Editing a minibinder against the molybdopterin synthase sulfur carrier subunit

The target, the molybdopterin synthase sulfur carrier subunit from candidate phyla bacteria: MRVSRNQSERHCVLRVAVRFFARYREATGRQRLEVDLPDGGTVEAAWAAVVDRHPELGRYRPFTLFAIGNDYVGPDHALRPGDELCLFPPVSGGSAGRSRTARRASRSDRARSAG

The starting binder, 90 residues long: NIHNLSIAEILSFADEIYAKRLEEIRNGPDPGVRKEIREIYQRFLKEVKSKLLREAMRRYFETVLKVETEEELDKAFADFDKEFKKIFKQ

The site on the target has a hydrophobic middle formed by F21, A22 and F88. On one side lie the charged R23, R25 and E26, and on another a loop running from G69 to Y72. The binder covers this surface with helix 1, which presents I7, L11, S12, D15 and Y18, and helix 4, which presents D74, F77, D81 and K85.

All structures and binding effects described here are computed, not measured. We compare each mutant with the reference, meaning the best design so far, which at first is the starting binder.

If we introduce A8H and R26K, what we see is looser predicted binding. Binder A8 only grazes target R19, F21, E84 and C86, while binder R26 forms a salt bridge with target E26. The mutant has no reliable pose from which to read new contacts. Histidine may be too bulky, or lysine may pair less well with the glutamate, but the two effects cannot be separated.

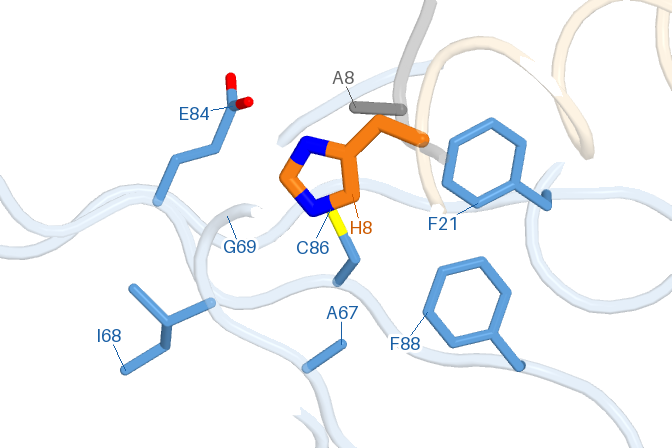
A8H near target F21, E84 and C86, with the old side chain in gray, the new one in orange and target residues in blue. Here and below, any dashes link polar atoms that lie close in one sampled model; the description keeps to bonds found in a majority of the models.

The model says E71Y with A78Y weakens the interface with the target. Both positions are on helix 4 and make only glancing contact, E71 with target S95 and A78 with target P90 and S92. Tyrosines offer more surface to bury, yet this mutant cannot be placed with confidence. Perhaps one of the rings does not fit along this edge.

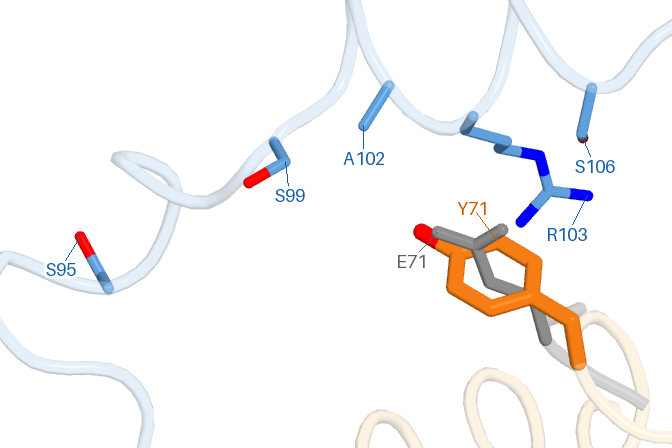
E71Y with target S95, S99, A102 and R103.

If T69S is introduced into the binder, binding to the target is expected to stay about the same. This loop position has no lasting contact with the target as either threonine or serine, so losing a methyl group plausibly matters little. We keep the reference as it is.

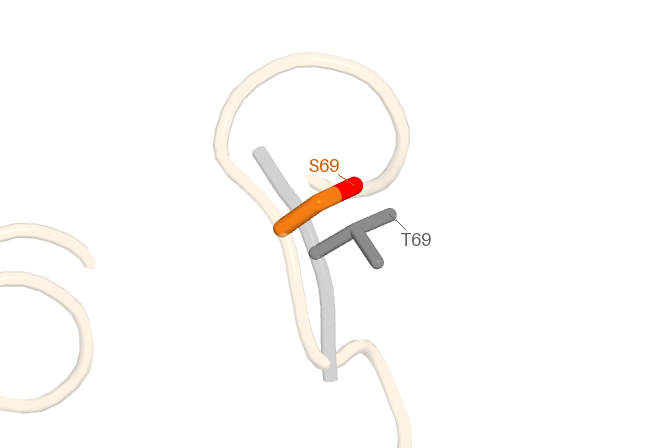
T69S, with no target residue near enough to be drawn.

If we introduce D15T and F77V, the prediction is looser binding. Binder D15 rests against target F21, hydrogen-bonds to the backbone of A22 and forms a salt bridge with R25, while binder F77 lies against the same A22. The mutant yields no trustworthy pose. Threonine lacks the charge for that salt bridge and valine lacks the reach of a phenyl ring, so either edit could be responsible.

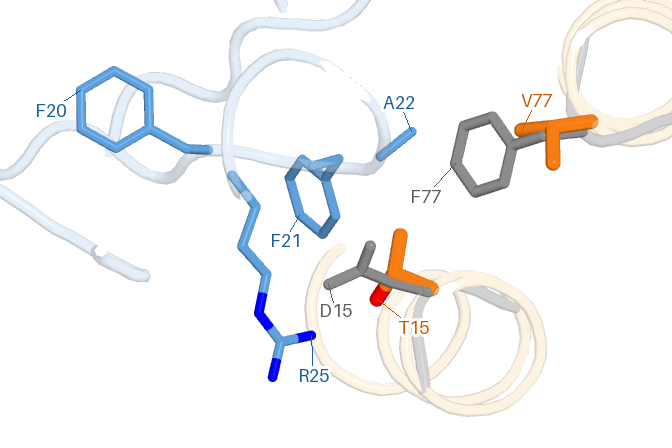
D15T and F77V laid onto the reference pose, with target F20, F21, A22 and R25.

According to the model, L11A weakens the interface. L11 extends from helix 1 to the rings of target F21 and F88, and with alanine there the binder has no dependable placement. A lone methyl group probably falls short of both rings, leaving a gap in the hydrophobic middle of the site.

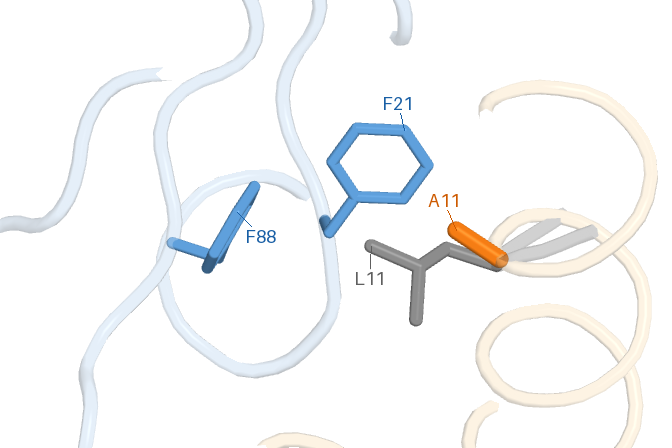
L11A laid onto the reference pose, with target F21 and F88.

If L11M is introduced into the binder, predicted binding improves greatly. Methionine touches the same target F21 and F88 as leucine, but new contacts appear elsewhere: binder Y18 hydrogen-bonds to the backbone of target R23, binder D74 presses against that arginine, and binder F84 meets target Y72. Methionine is longer, unbranched and flexible, and its sulfur interacts well with aromatic rings, so it may fit this patch in a way that lets both helices settle. This mutant becomes the reference.

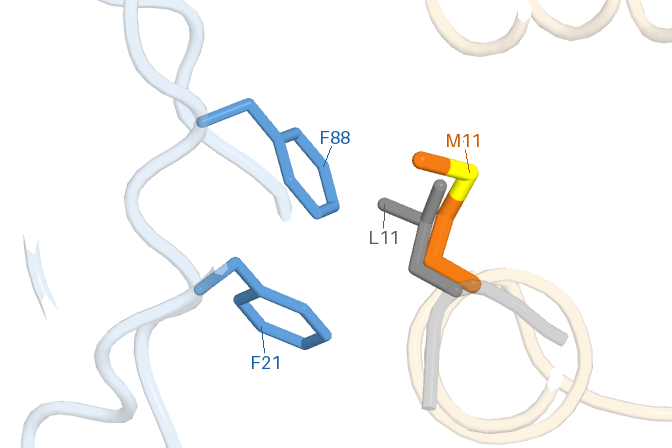
L11M with target F21 and F88.

If we introduce S6L and F77I, we see much looser binding in the prediction. S6, in the loop before helix 1, brushes target G69 and N70, and F77 now lies against both target F21 and A22. No convincing pose emerges for the mutant. Leucine may crowd the target loop, or the branched isoleucine may be a poor substitute for a flat ring.

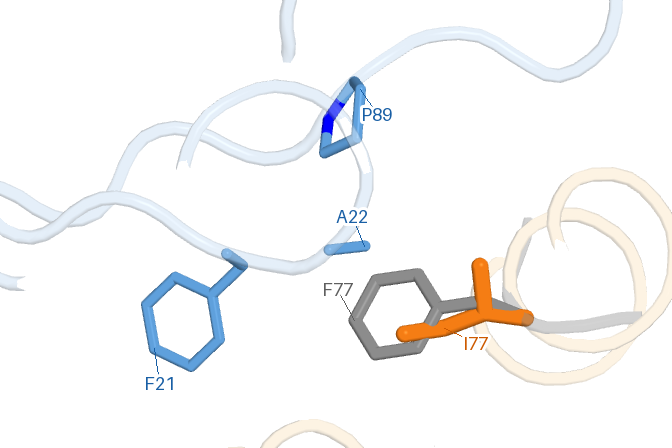
F77I laid onto the reference pose, with target F21, A22 and P89.

The model says F84V with K89Q greatly strengthens the interface. Both are on helix 4. Valine leans on target Y72 as the phenylalanine does, and position 89 has no persistent target contact before or after. These contacts do not explain the gain, and neither edit can take the credit alone. Both join L11M in the new reference.

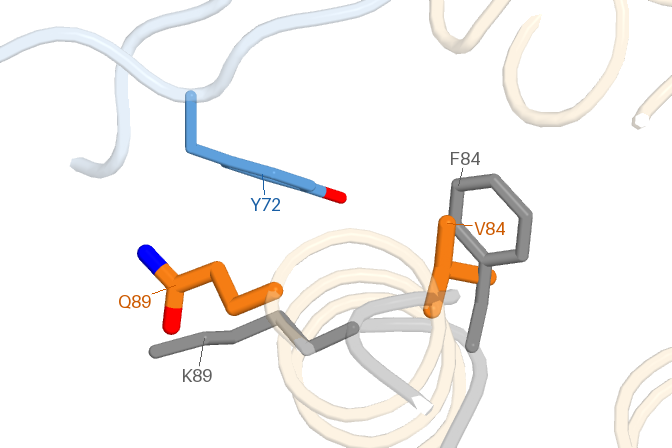
F84V and K89Q with target Y72.

If D79L and D81F are introduced, binding is predicted to weaken. On helix 4, D79 only skims target V91, and leucine there makes no regular contact. Binder D81 sits against target Y72 and F88 and hydrogen-bonds to Y72 through both backbone and side chain. Phenylalanine keeps that packing and adds target L65, but the hydrogen bonds disappear, as does the contact between binder V84 and target Y72. The added hydrophobic surface may not repay these losses, though D79L could also contribute.

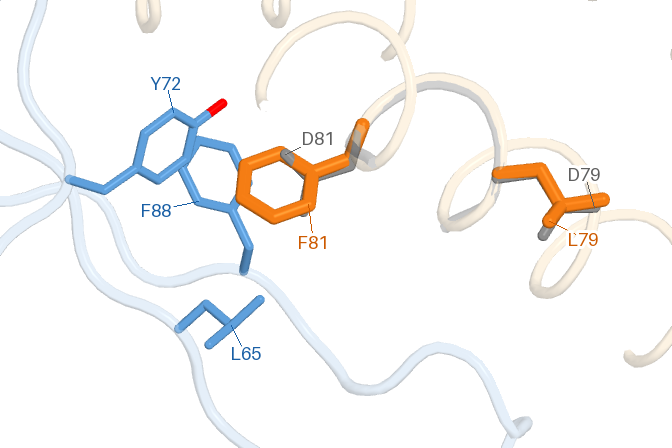
D81F and D79L with target L65, Y72 and F88, the reference binder laid onto the mutant's pose.

If we introduce D81V, what we see is steady predicted binding. Valine keeps the backbone hydrogen bond to target Y72 and the contact with target F88. The aspartate's side-chain bond and packing with Y72 are gone, and binder V84 again leaves that ring, so those interactions appear dispensable here. The previous mutant may therefore suffer more from its bulky ring, its lost backbone bond or D79L. The reference retains D81.

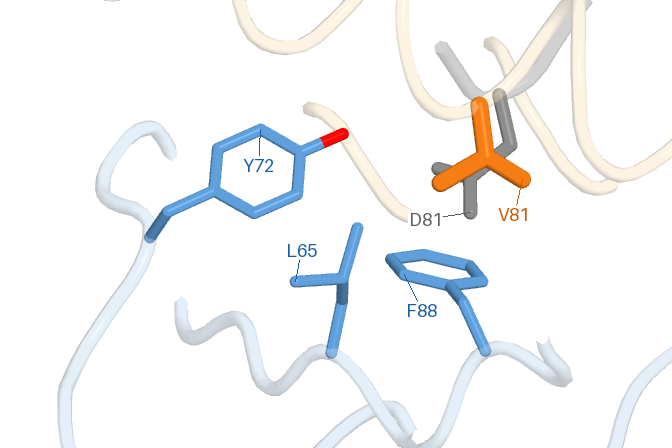
D81V with target L65, Y72 and F88.

In the model, Y18V severely weakens the interface. Binder Y18 covers target A22 and reaches the backbone of R23 with a hydrogen bond. The mutant's placement is uncertain, but valine is short, has no hydroxyl and is not especially suited to helices, so it is unlikely to do the same work.

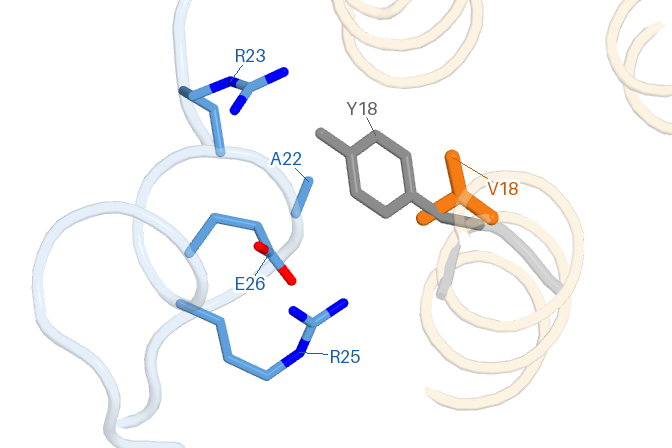
Y18V laid onto the reference pose, with target A22, R23, R25 and E26.

If M11Y and S12I are introduced into the binder, binding is expected to weaken sharply. M11 nestles against target F21 and F88, and S12 hydrogen-bonds to target R19. With no reliable pose for the mutant, we can only infer causes. A rigid, polar-tipped tyrosine may not fit where methionine bends into place, and the isoleucine side chain cannot accept a hydrogen bond from arginine.

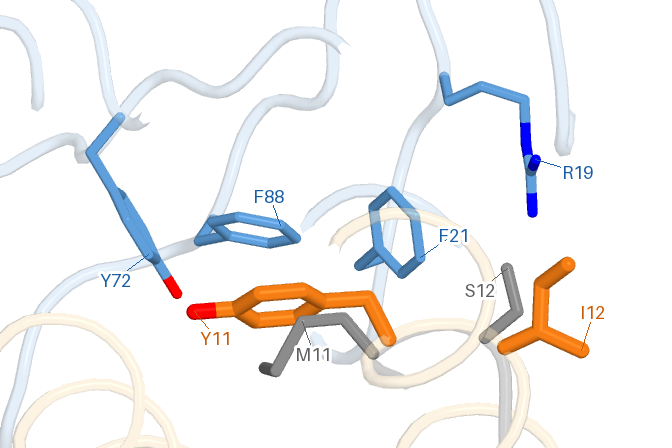
M11Y and S12I laid onto the reference pose, with target R19, F21, Y72 and F88.

If we introduce I7Y and A78W, the computed result is far looser binding. I7 is surrounded by target A67, N70, D71, Y72 and F88, and its backbone hydrogen-bonds to that of target G69. In the present reference, binder A78 rests on target V91. The mutant finds no well-defined position. Both edits put large rings where smaller side chains already meet the target, so crowding at either spot is plausible.

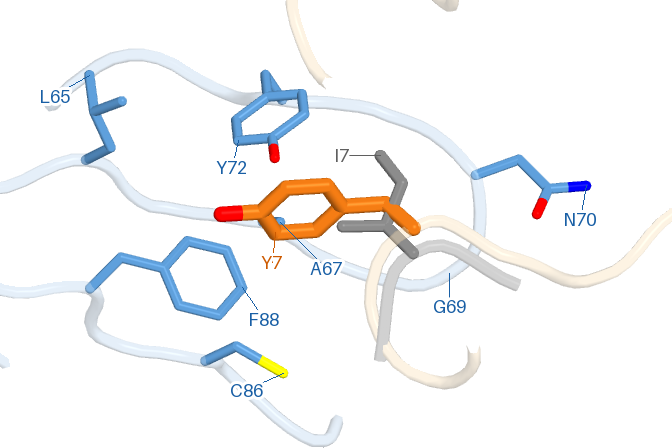
I7Y laid onto the reference pose, with target A67, G69, N70, Y72 and F88.

The model says S6L with A8R weakens the interface by a wide margin. S6 lies against target G69, and A8 lightly touches target F21, G69, E84 and C86. Arginine could in principle pair with that E84, but there is no credible pose to show it. Either larger side chain may keep the start of helix 1 from approaching the target.

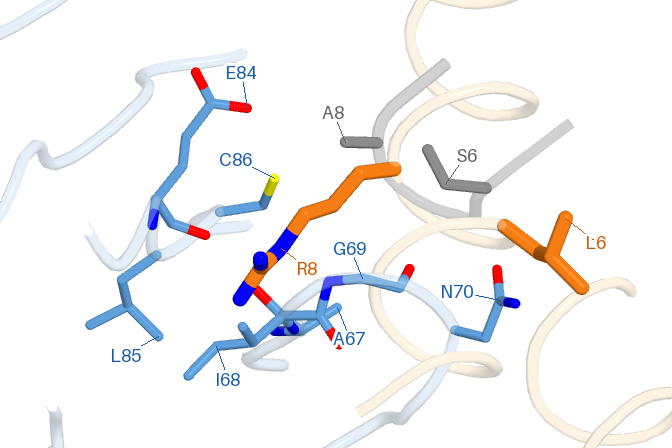
A8R and S6L laid onto the reference pose, with target G69, N70, E84 and C86.

If D15Y is introduced, predicted binding weakens greatly. The aspartate's compact, negative side chain suits the backbone of target A22 and the positive R25 while fitting beside F21. The tyrosine mutant cannot be reliably positioned, but it removes the charge and adds bulk. The earlier mutant containing D15T also removes that charge, which is consistent with a need for the carboxylate.

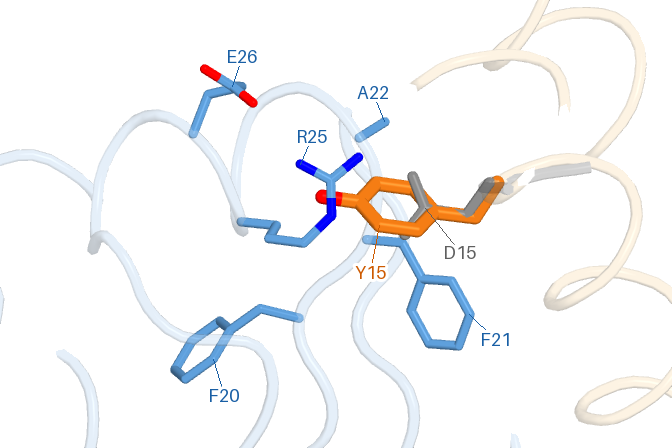
D15Y laid onto the reference pose, with target F21, A22, R25 and E26.

If we introduce I7L, we see looser modelled binding. Leucine still touches target N70, Y72 and F88 but loses A67 and D71. Its backbone hydrogen-bonds to target N70 in place of G69, and binder V84 parts from target Y72. Since leucine and isoleucine differ only in where they branch, the result suggests that this pocket selects for shape as well as hydrophobicity.

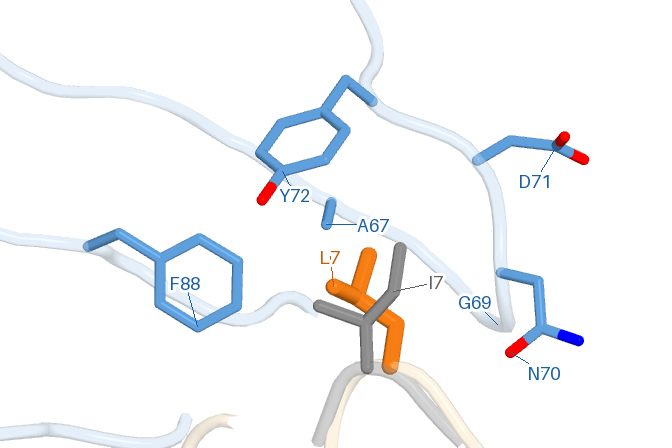
I7L with target A67, G69, N70, D71, Y72 and F88, the reference binder laid onto the mutant's pose.

The model says S6L greatly weakens the interface. Serine sits against target G69, and with leucine the binder has no assured pose. Glycine has no side chain and allows a close approach, which probably leaves little room for leucine. Because this edit suffices for a large predicted loss, the earlier mutants containing it cannot tell us whether F77I or A8R is harmful alone.

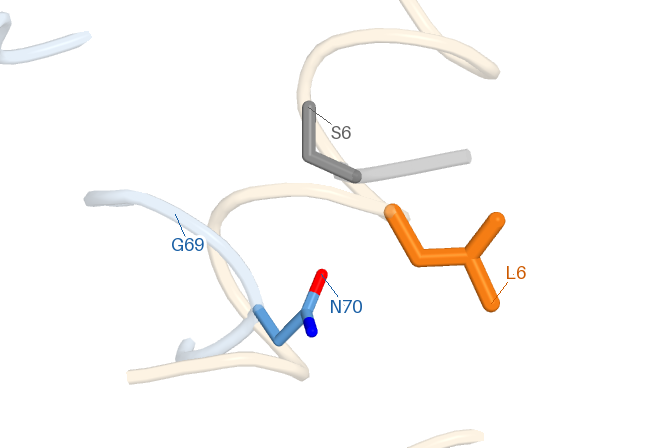
S6L laid onto the reference pose, with target G69 and N70.

The best design of the series carries L11M, F84V and K89Q. Its interface is modelled with confidence, and it is predicted to bind far better than the starting binder.

Its sequence: NIHNLSIAEIMSFADEIYAKRLEEIRNGPDPGVRKEIREIYQRFLKEVKSKLLREAMRRYFETVLKVETEEELDKAFADFDKEVKKIFQQ

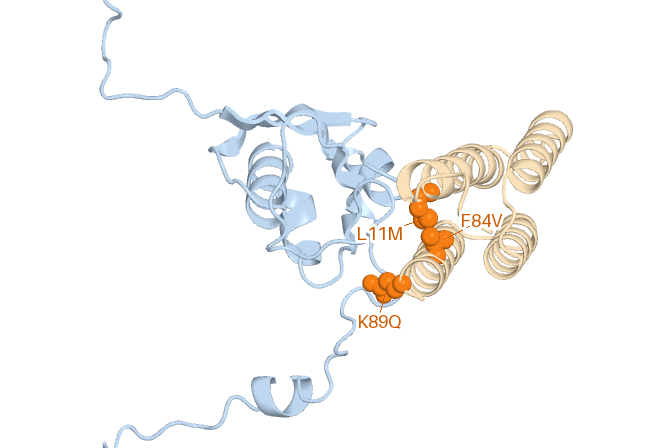
The whole final complex, with the target in pale blue, the binder in pale orange and the side chains changed by L11M, F84V and K89Q as orange spheres.

For this target, the predictions favor a closely fitted helix 1. They prefer isoleucine at binder position 7, against the target's G69 to Y72 loop, and flexible methionine over leucine or alanine at 11, against target F21 and F88. They favor aspartate at 15 for target R25 and the A22 backbone, and tyrosine at 18 to span target A22 and the R23 backbone. Just before the helix, position 6 appears to need a small residue such as serine.

On helix 4, the favored design sets E70 and D74 against target R23 and lays F77 over target F21, A22 and P89, although none of these is tested alone. V84 and Q89 are favored as a pair, and position 81 accepts aspartate or valine, both of which keep the backbone hydrogen bond to target Y72. The predictions argue against shortening the side chains at 11 and 18, changing the branching at 7, trading the charge at 15 for a ring, or adding bulk at 6. More tentatively, since the evidence comes from paired edits, they also favor keeping binder positions 8, 12 and 78 small.